Target, the ribonuclease VapC (possibly a single domain of it): MILVDTSVWIDHLRIEDRTLAGLLNSGVVICHPFIIGEIALGSLRNRRRVIDALQGLASLPSVDDATVLSFIEQLGLGGRGIGYVDAHLMTAAAKTAGTTIWTRDRRLRNVAHELSLATPDNLLT

Starting antibody Fv: VH: QVQLVQSGAEVKKPGASVKVSCETSGYTFTDHGISWVRQAPGHGLEWMGWILPEFGFANYAQKLQGRVTMTTDTSTSTAYMELRSLRSDDTAVYYCARISVLTRTMDYWGQGTLVTVSS VL: DIQMTQSPSSVSASVGDRVTITCRASQGISNKLAWFQHKPGKAPKLLIYAASSLQSGVPSRFSGSGSGTDFTLTISSLQPEDFATYYCQQYYTERYTFGQGTRLEIK

Computed backbone of the complex, before any changes:
């Protein structure tokens, strides 16, 4: 399953991303409540419709803050330039076998790559 | 008192698999990662990978990717390392070590497990 | 992966000598460098972490220095029990690497 980060979703909502559309059609995209929250804070033309569509996708469960803080500590993620939402997404992916992260944020992609959590390029044609 | 106790020595044939255990005590097992390190005769230390028991999340040395699996059993506070498709150059002493949360390096080590691969 | 190169490969020294071992990383690793002592038939022992911090229970004759790419382990007055192989290890990335080792022999 591919967890598609907020950065990719925002680009897709502006101009359709053919890769993401293909992945959605193949049923391999998984969402997360915090991604929905981040998108909801953006400037959306059809906010309710977009949120409803995202809530229709399969979703990773939220991981509690104590577990995320433990993940940050055990992997030394402080000072890497990633945000707390990013840490939540990585922790959720790490706890869910077969889940990788697709992002266009360079800092998150670099950390995800180091942890073998980045979606392989051959899946992103 | 932190302690890591490994399973006993093993003799294997090429192509077989080996699974080494590392039973921990004296700390909360899920609070620390477990690293595996080996040393072949006449060679230096080689890092094999680590696992985070809380998350079931592992990272492996590139040269061993596809041949090694690290697992844990939190109910027994035990870590495991399985190496498959054994070759003669896999003959080594295998160590488990606890990763310190504070320093992020290997502070307590098991006694080592000799694995001999011979035809 | 980050390559760690130690120098010298081996050294012979007498009790009481000052011994210096160096370690060079193939890229900057800040202070994320540990030193280990390894004796035949025993598990490796952590001596130094964070380039210069002495691990609890390690004699004060051991010291470490350096940052970035160049690191040094110093034994200020060599003792008979210091006969061992010494390894540097980086933990800057999630894939740890060791130096090739420096064998210390006592004359």
């Amino acid at each position: 399953m591919i967890l598609v980060d907020t950065s990719v979703w925002i680009d897709h909502l502006r101009i359709e991303d053919r890769t993401l559309a293909g992945l959605l059609n193949s049923g391999v995209v998984i969402c997360h409540p915090f991604i929905i929250g981040e998108i909801a804070l953006g400037s959306l033309r059809n906010r309710r419709r977009v949120i409803d569509a995202l809530q229709g996708l399969a979703s990773l469960p939220s991981v509690d803050d104590a577990t995320v803080l433990s993940f940050i500590e055990q992997l030394g993620l402080g000072g890497r330039g990633i945000g707390y939402v990013d840490a939540h997404l990585m922790t959720a992916a790490a706890k869910t076998a077969g889940t990788t992260i697709w992002t266009r944020d360079r800092r998150l992609r670099n950390v995800a790559h180091e942890l073998s959590l980045a979606t392989p390029d051959n899946l992103l044609t | 008192q932190v302690q890591l106790v490994q399973s006993g020595a093993e003799v294997k044939k090429p192509g077989a698999s080996v699974k080494v255990s590392c039973e921990t005590s004296g700390y909360t097992f899920t609070d620390h990662g477990i690293s595996w390190v080996r040393q072949a005769p006449g060679h230096g230390l080689e890092w094999m990978g680590w696992i985070l028991p809380e998350f079931g999340f592992a990272n492996y040395a590139q040269k061993l990717q596809g041949r090694v699996t690290m697992t844990t059993d939190t109910s027994t506070s035990t870590a495991y390392m399985e190496l498959r498709s054994l070759r003669s150059d896999d003959t080594a002493v295998y160590y488990c070590a606890r990763i310190s949360v504070l320093t992020r390096t290997m502070d307590y080590w098991g006694q080592g497990t000799l694995v001999t691969v011979s035809s | 992966d980050i390559q760690m190169t130690q120098s010298p490969s081996s050294v012979s020294a007498s009790v009481g000598d000052r011994v210096t071992i160096t370690c060079r990383a193939s890229q900057g690793i800040s202070n994320k460098l540990a030193w280990f002592q390894h004796k035949p038939g025993k598990a490796p022992k952590l001596l130094i972490y964070a380039a210069s911090s002495l691990q609890s229970g390690v004699p004060s004759r051991f010291s470490g220095s350096g940052s970035g790419t160049d690191f040094t382990l110093t034994i200020s007055s060599l003792q008979p029990e210091d006969f061992a192989t010494y390894y540097c290890q980086q933990y800057y990335t999630e894939r740890y690497t060791f130096g090739q080792g420096t064998r210390l022999e006592i004359k």

The site was mostly helical, spanning target Thr67 to Leu75, Thr91 to Lys95, Glu114 and Leu115, with loop residues Gly76, Arg80, Ser116 and Leu117. Numbering is sequential along each chain, not an antibody scheme, and binder residues carry a VH or VL label. All structures and effects on binding here were computed, not measured in a laboratory.

At the start, CDR-H2 supplied most of the contact. VH Trp50, Leu52, Phe55 and Phe57 lay against a largely hydrophobic surface including target Phe71, Leu75 and Leu115, while VH Glu54 hydrogen-bonded to Ser70 and Gln74. Each mutant was compared with the best design so far, called the reference.

The first mutant was VH D31S, at a CDR-H1 aspartate that only grazed target Gln74. The modelled interface improved, and this became the reference. Serine touched Gln74 just as lightly, so the contacts did not explain the gain, though shedding a charge with no partner may have helped.

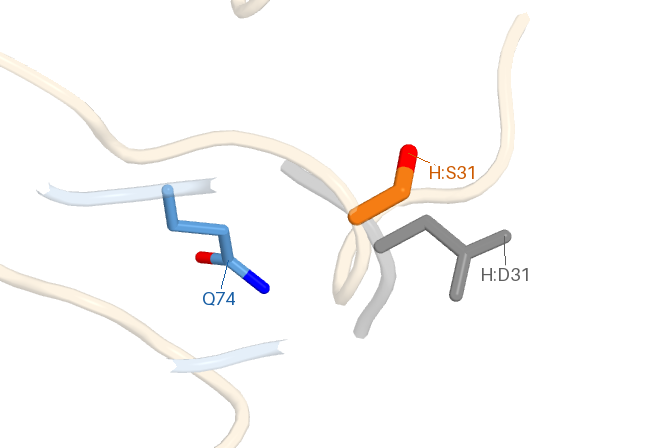
VH D31S beside target Gln74, with the old side chain gray, the new one orange and target residues blue. Only one of the repeated predictions is pictured each time, with dashes for its possible hydrogen bonds; the text counts only contacts that most of the models share.

VH R104Q replaced a CDR-H3 arginine that rested on target Gly76. It gave a predicted gain and was carried forward. Glutamine made only faint contact there, but other residues shifted: VH Leu52 took over contact with Phe71 from VH Phe57, and VL Glu94 gained a backbone hydrogen bond to Glu114, although this brought their negative charges close. The smaller, neutral residue may have let the loops settle better.

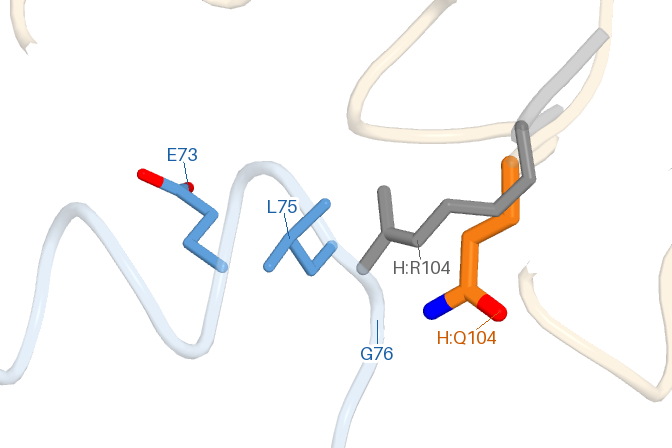
VH R104Q with target Glu73, Leu75 and Gly76.

Next came VH H32N/V101D. The histidine had brushed target Gln74, and the valine had packed against Glu73 and Gln74. The modelled interface deteriorated sharply, with no reliable binding pose. An aspartate beside Glu73 would plausibly be repelled, but the two replacements could not be separated.

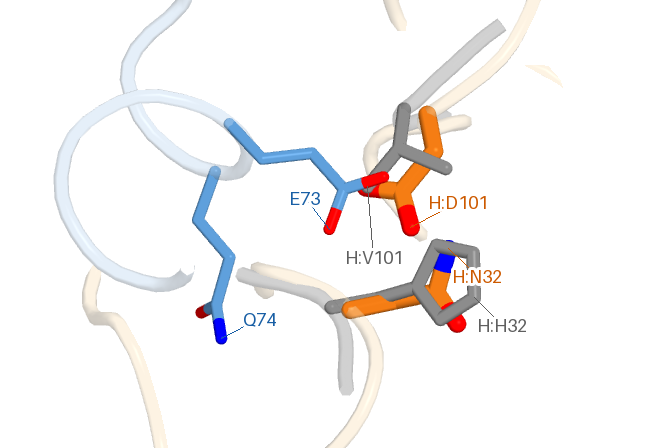
VH H32N/V101D laid onto the reference pose, near target Glu73 and Gln74.

VH T30H/V101A changed the same valine along with a threonine that made a backbone hydrogen bond to target Gln74. The pair was expected to hurt. That bond disappeared and alanine scarcely reached Glu73, although VL Arg95 gained a hydrogen bond to Ser116. Either loss could have loosened the hold on this helix.

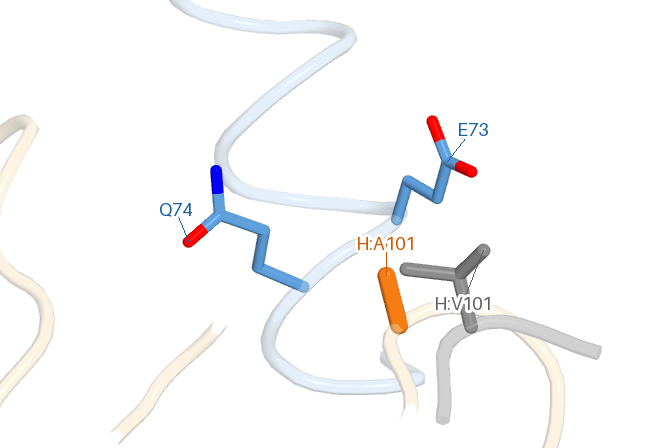
VH V101A with target Glu73 and Gln74.

In VL Y92R, the old CDR-L3 tyrosine had only a glancing contact with target Arg80. The prediction was essentially unchanged, and the reference stayed. The new arginine sat near the like charge of Arg80, perhaps tolerated because flexible side chains at the rim can remain solvated.

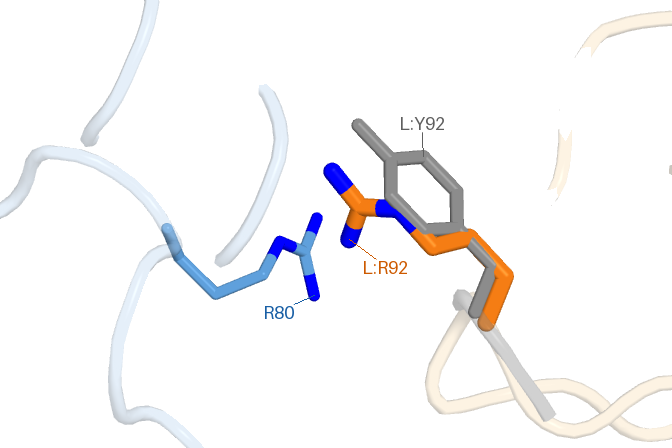
VL Y92R next to target Arg80.

VL R95S shortened an arginine that lay against target Glu114. The result was a predicted loss. Serine hardly touched Glu114, the backbone hydrogen bond from VL Glu94 vanished, and VH Leu52 and Asn59 lost their packing on Phe71 and Leu115, respectively. The long, positive side chain probably suited this acidic spot and steadied its neighbours.

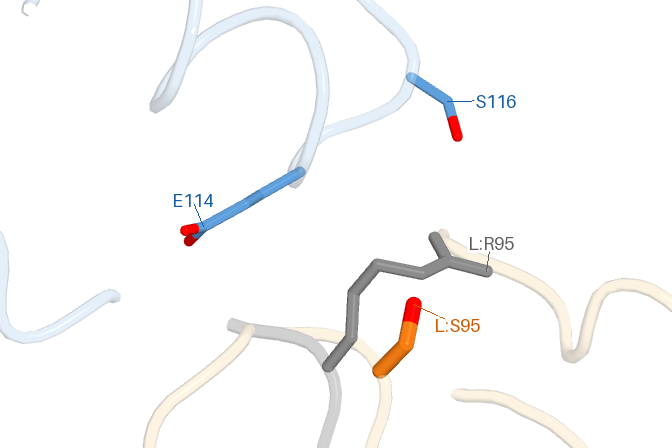
VL R95S with target Glu114 and Ser116.

VH F55G/VL Y92H paired the peripheral tyrosine near target Arg80 with a phenylalanine nestled among Thr67, Ser70, Phe71, Thr91 and Lys95. A large predicted loss followed, and the model could not place the antibody with confidence. Glycine would leave that pocket empty, making it the likelier cause, though it was not tested alone.

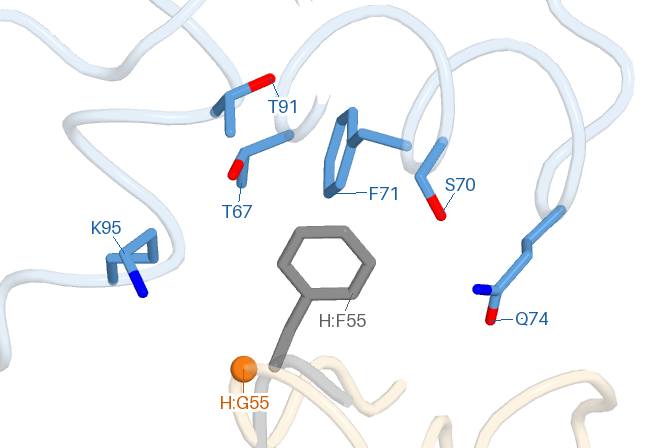
VH F55G laid onto the reference pose, among target Thr67, Ser70, Phe71, Thr91 and Lys95.

VL R95H returned to the arginine on target Glu114. The modelled interface deteriorated. Histidine only skimmed Glu114 and Ser116, while VL Glu94 lost its packing on Leu75 and its backbone bond to Glu114. A shorter, mostly neutral ring apparently could not stand in for arginine.

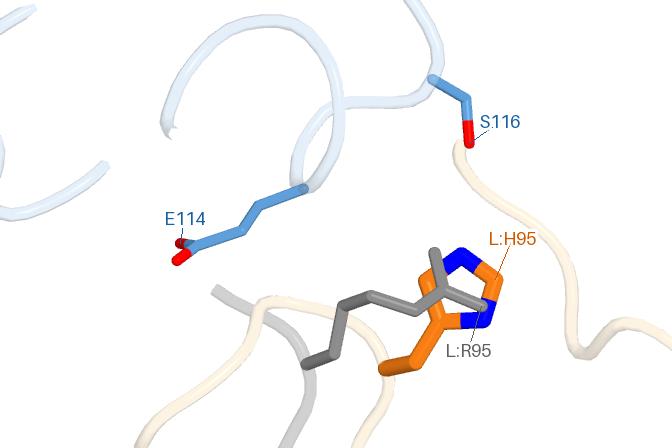
VL R95H near target Glu114 and Ser116.

VH L52F enlarged a leucine that sat against target Phe71 and Leu75. This was expected to hurt badly, and no dependable pose emerged. Since hydrophobic character was preserved, the likely problem was a rigid ring too bulky for the space.

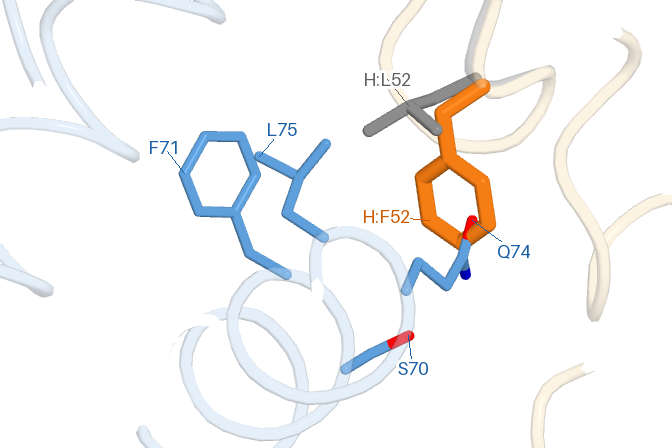
VH L52F laid onto the reference pose, by target Phe71, Gln74 and Leu75.

VH F57H/VL E94Q changed both chains. The phenylalanine had packed on target Ala94, Leu115 and Leu117. The glutamate had contacted Leu75, Glu114 and Leu115 and formed a salt bridge with Arg80, while lying close to the negative charge of Glu114. Together they improved the modelled interface and became the new reference.

Histidine kept the packing on Ala94 and Leu117 and hydrogen-bonded to the Leu115 backbone. Glutamine gave up the salt bridge but kept the packing and the backbone bond to Glu114, removed the repulsion, and bonded to the Leu75 backbone. VH Leu52 lost contact with Phe71. Satisfying the target's backbone groups probably outweighed the losses, but neither replacement could be credited individually.

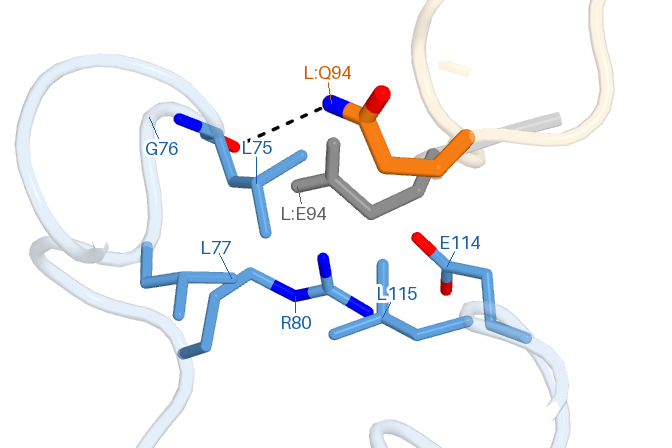
VL E94Q with target Leu75, Arg80, Glu114 and Leu115.

VH F55R/VL Y92D put charges in place of the pocket phenylalanine and the tyrosine, which now grazed target Arg80 and Glu114. The predicted loss was severe, leaving no trustworthy pose. Burying arginine near Lys95 would probably be costly, and the aspartate may also have been unwelcome near Glu114.

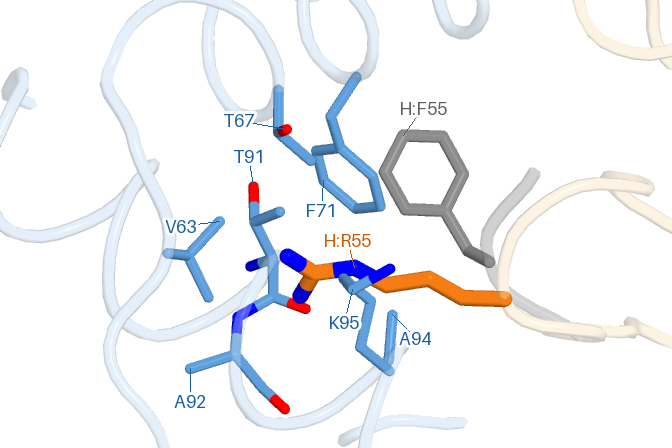
VH F55R laid onto the reference pose, among target Thr67, Phe71, Thr91 and Lys95.

VL R95P removed an arginine that by now both packed on target Glu114 and hydrogen-bonded to Ser116. It was expected to hurt. Proline made no lasting contact, VL Thr93 left Glu114, and VL Gln94 let go of Leu75, although VH Gln104 gained packing on Gly76. As with serine and histidine, losing arginine's reach seemed to unsettle the loop, and proline's constrained backbone may have contributed.

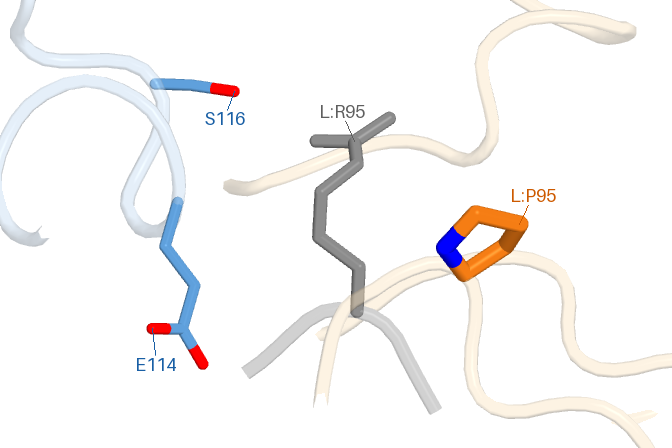
VL R95P with target Glu114 and Ser116.

VH F55H/N59G altered the pocket phenylalanine and an asparagine that packed on target Leu115 and hydrogen-bonded to Ser116 and the Glu114 backbone. The modelled interface deteriorated greatly, and the pose became uncertain. Histidine may have been too polar for the pocket, and glycine could make no side-chain bonds, so either might have been responsible.

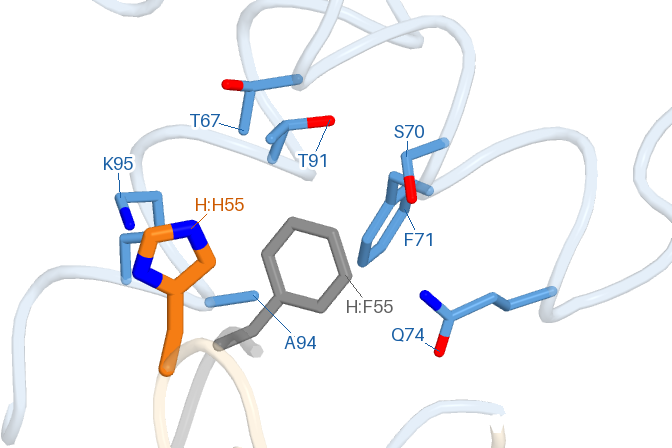
VH F55H laid onto the reference pose, facing target Thr67, Phe71, Thr91 and Lys95.

VH H32S/H57Y replaced two histidines, the first lightly touching target Gln74, the second packing on Ala94 and Leu117 and bonding to the Leu115 backbone. This produced a large predicted loss. Yet serine still grazed Gln74, and tyrosine kept the old contacts and added packing on Leu115. VH Leu52 regained Phe71, while VH Phe55 lost Thr91 and VL Arg95 lost its packing on Glu114. The larger ring may have displaced its neighbours, or His32 may have supported the loops, but the contacts did not explain so large a drop.

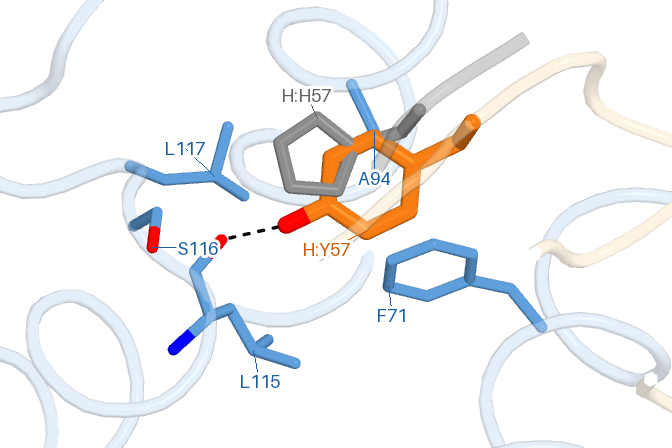
VH H57Y with target Ala94, Leu115 and Leu117.

VH F55W offered a larger aromatic to the pocket between target Thr67, Ser70, Phe71, Thr91 and Lys95. The modelled interface deteriorated. Tryptophan retained those contacts and also reached Gln74 and Ala94, and VH Ser31 gained a backbone hydrogen bond to Gln74. More contact did not mean a better fit, possibly because the indole crowded the pocket.

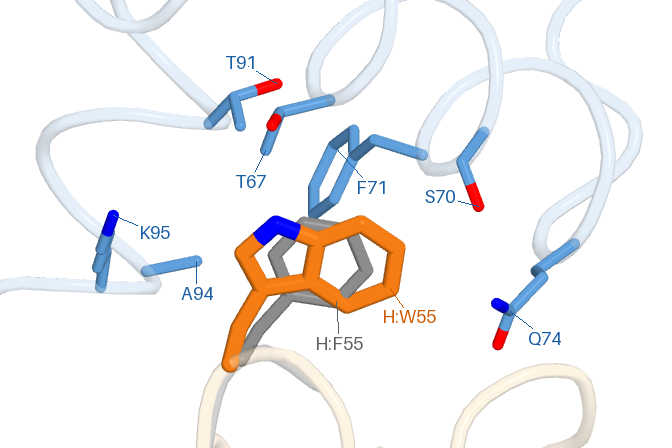
VH F55W among target Thr67, Phe71, Gln74, Ala94 and Lys95.

VH F55P exchanged the same pocket-filling ring for proline. A heavy predicted loss resulted, with no convincing pose. Proline probably left the pocket underfilled and may also have distorted CDR-H2.

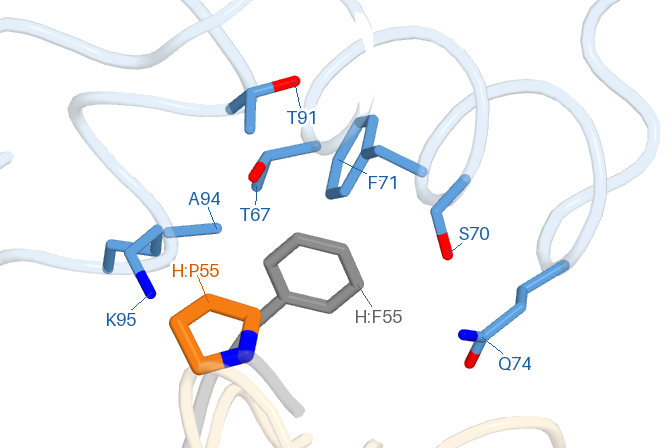
VH F55P laid onto the reference pose, near target Thr67, Phe71, Thr91 and Lys95.

The best design overall was VH D31S/R104Q/F57H with VL E94Q. Its interface was confidently modelled and showed a large predicted gain over the start, with VH Gln104 now hydrogen-bonded to the target Gly76 backbone.

Final sequence: VH: QVQLVQSGAEVKKPGASVKVSCETSGYTFTSHGISWVRQAPGHGLEWMGWILPEFGHANYAQKLQGRVTMTTDTSTSTAYMELRSLRSDDTAVYYCARISVLTQTMDYWGQGTLVTVSS VL: DIQMTQSPSSVSASVGDRVTITCRASQGISNKLAWFQHKPGKAPKLLIYAASSLQSGVPSRFSGSGSGTDFTLTISSLQPEDFATYYCQQYYTQRYTFGQGTRLEIK

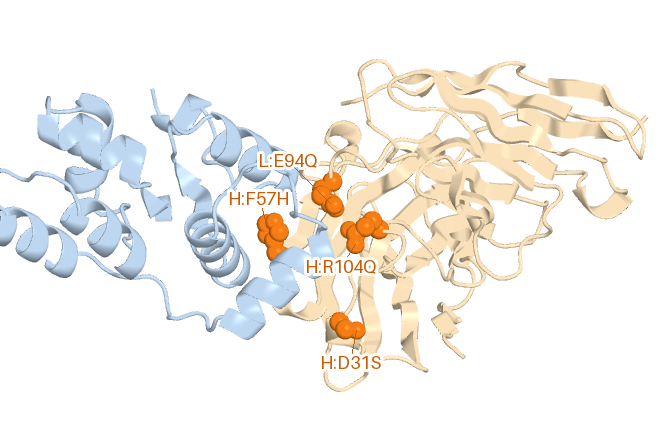
The final complex, with the target pale blue, the binder pale orange and the changed side chains as orange spheres.

For this target, the predictions favored a closely fitted hydrophobic centre: phenylalanine at VH 55 in the pocket by Phe71, with leucine at VH 52 and tryptophan at VH 50 on Leu75. Around it they favored neutral hydrogen-bonding side chains facing the target backbone, namely VH His57 with VL Gln94, plus VH Asn59 and Gln104. VL 95 did best as arginine against Glu114 and Ser116, and VH 31 preferred serine to aspartate. VH Thr30, Glu54 and Val101 held the helix around Gln74 and looked worth keeping, though none was tested alone. The models argued against extra bulk at VH 52, any of the tested substitutes for VH Phe55, shorter residues at VL 95 and, more tentatively, acidic side chains beside target Glu73 or Glu114.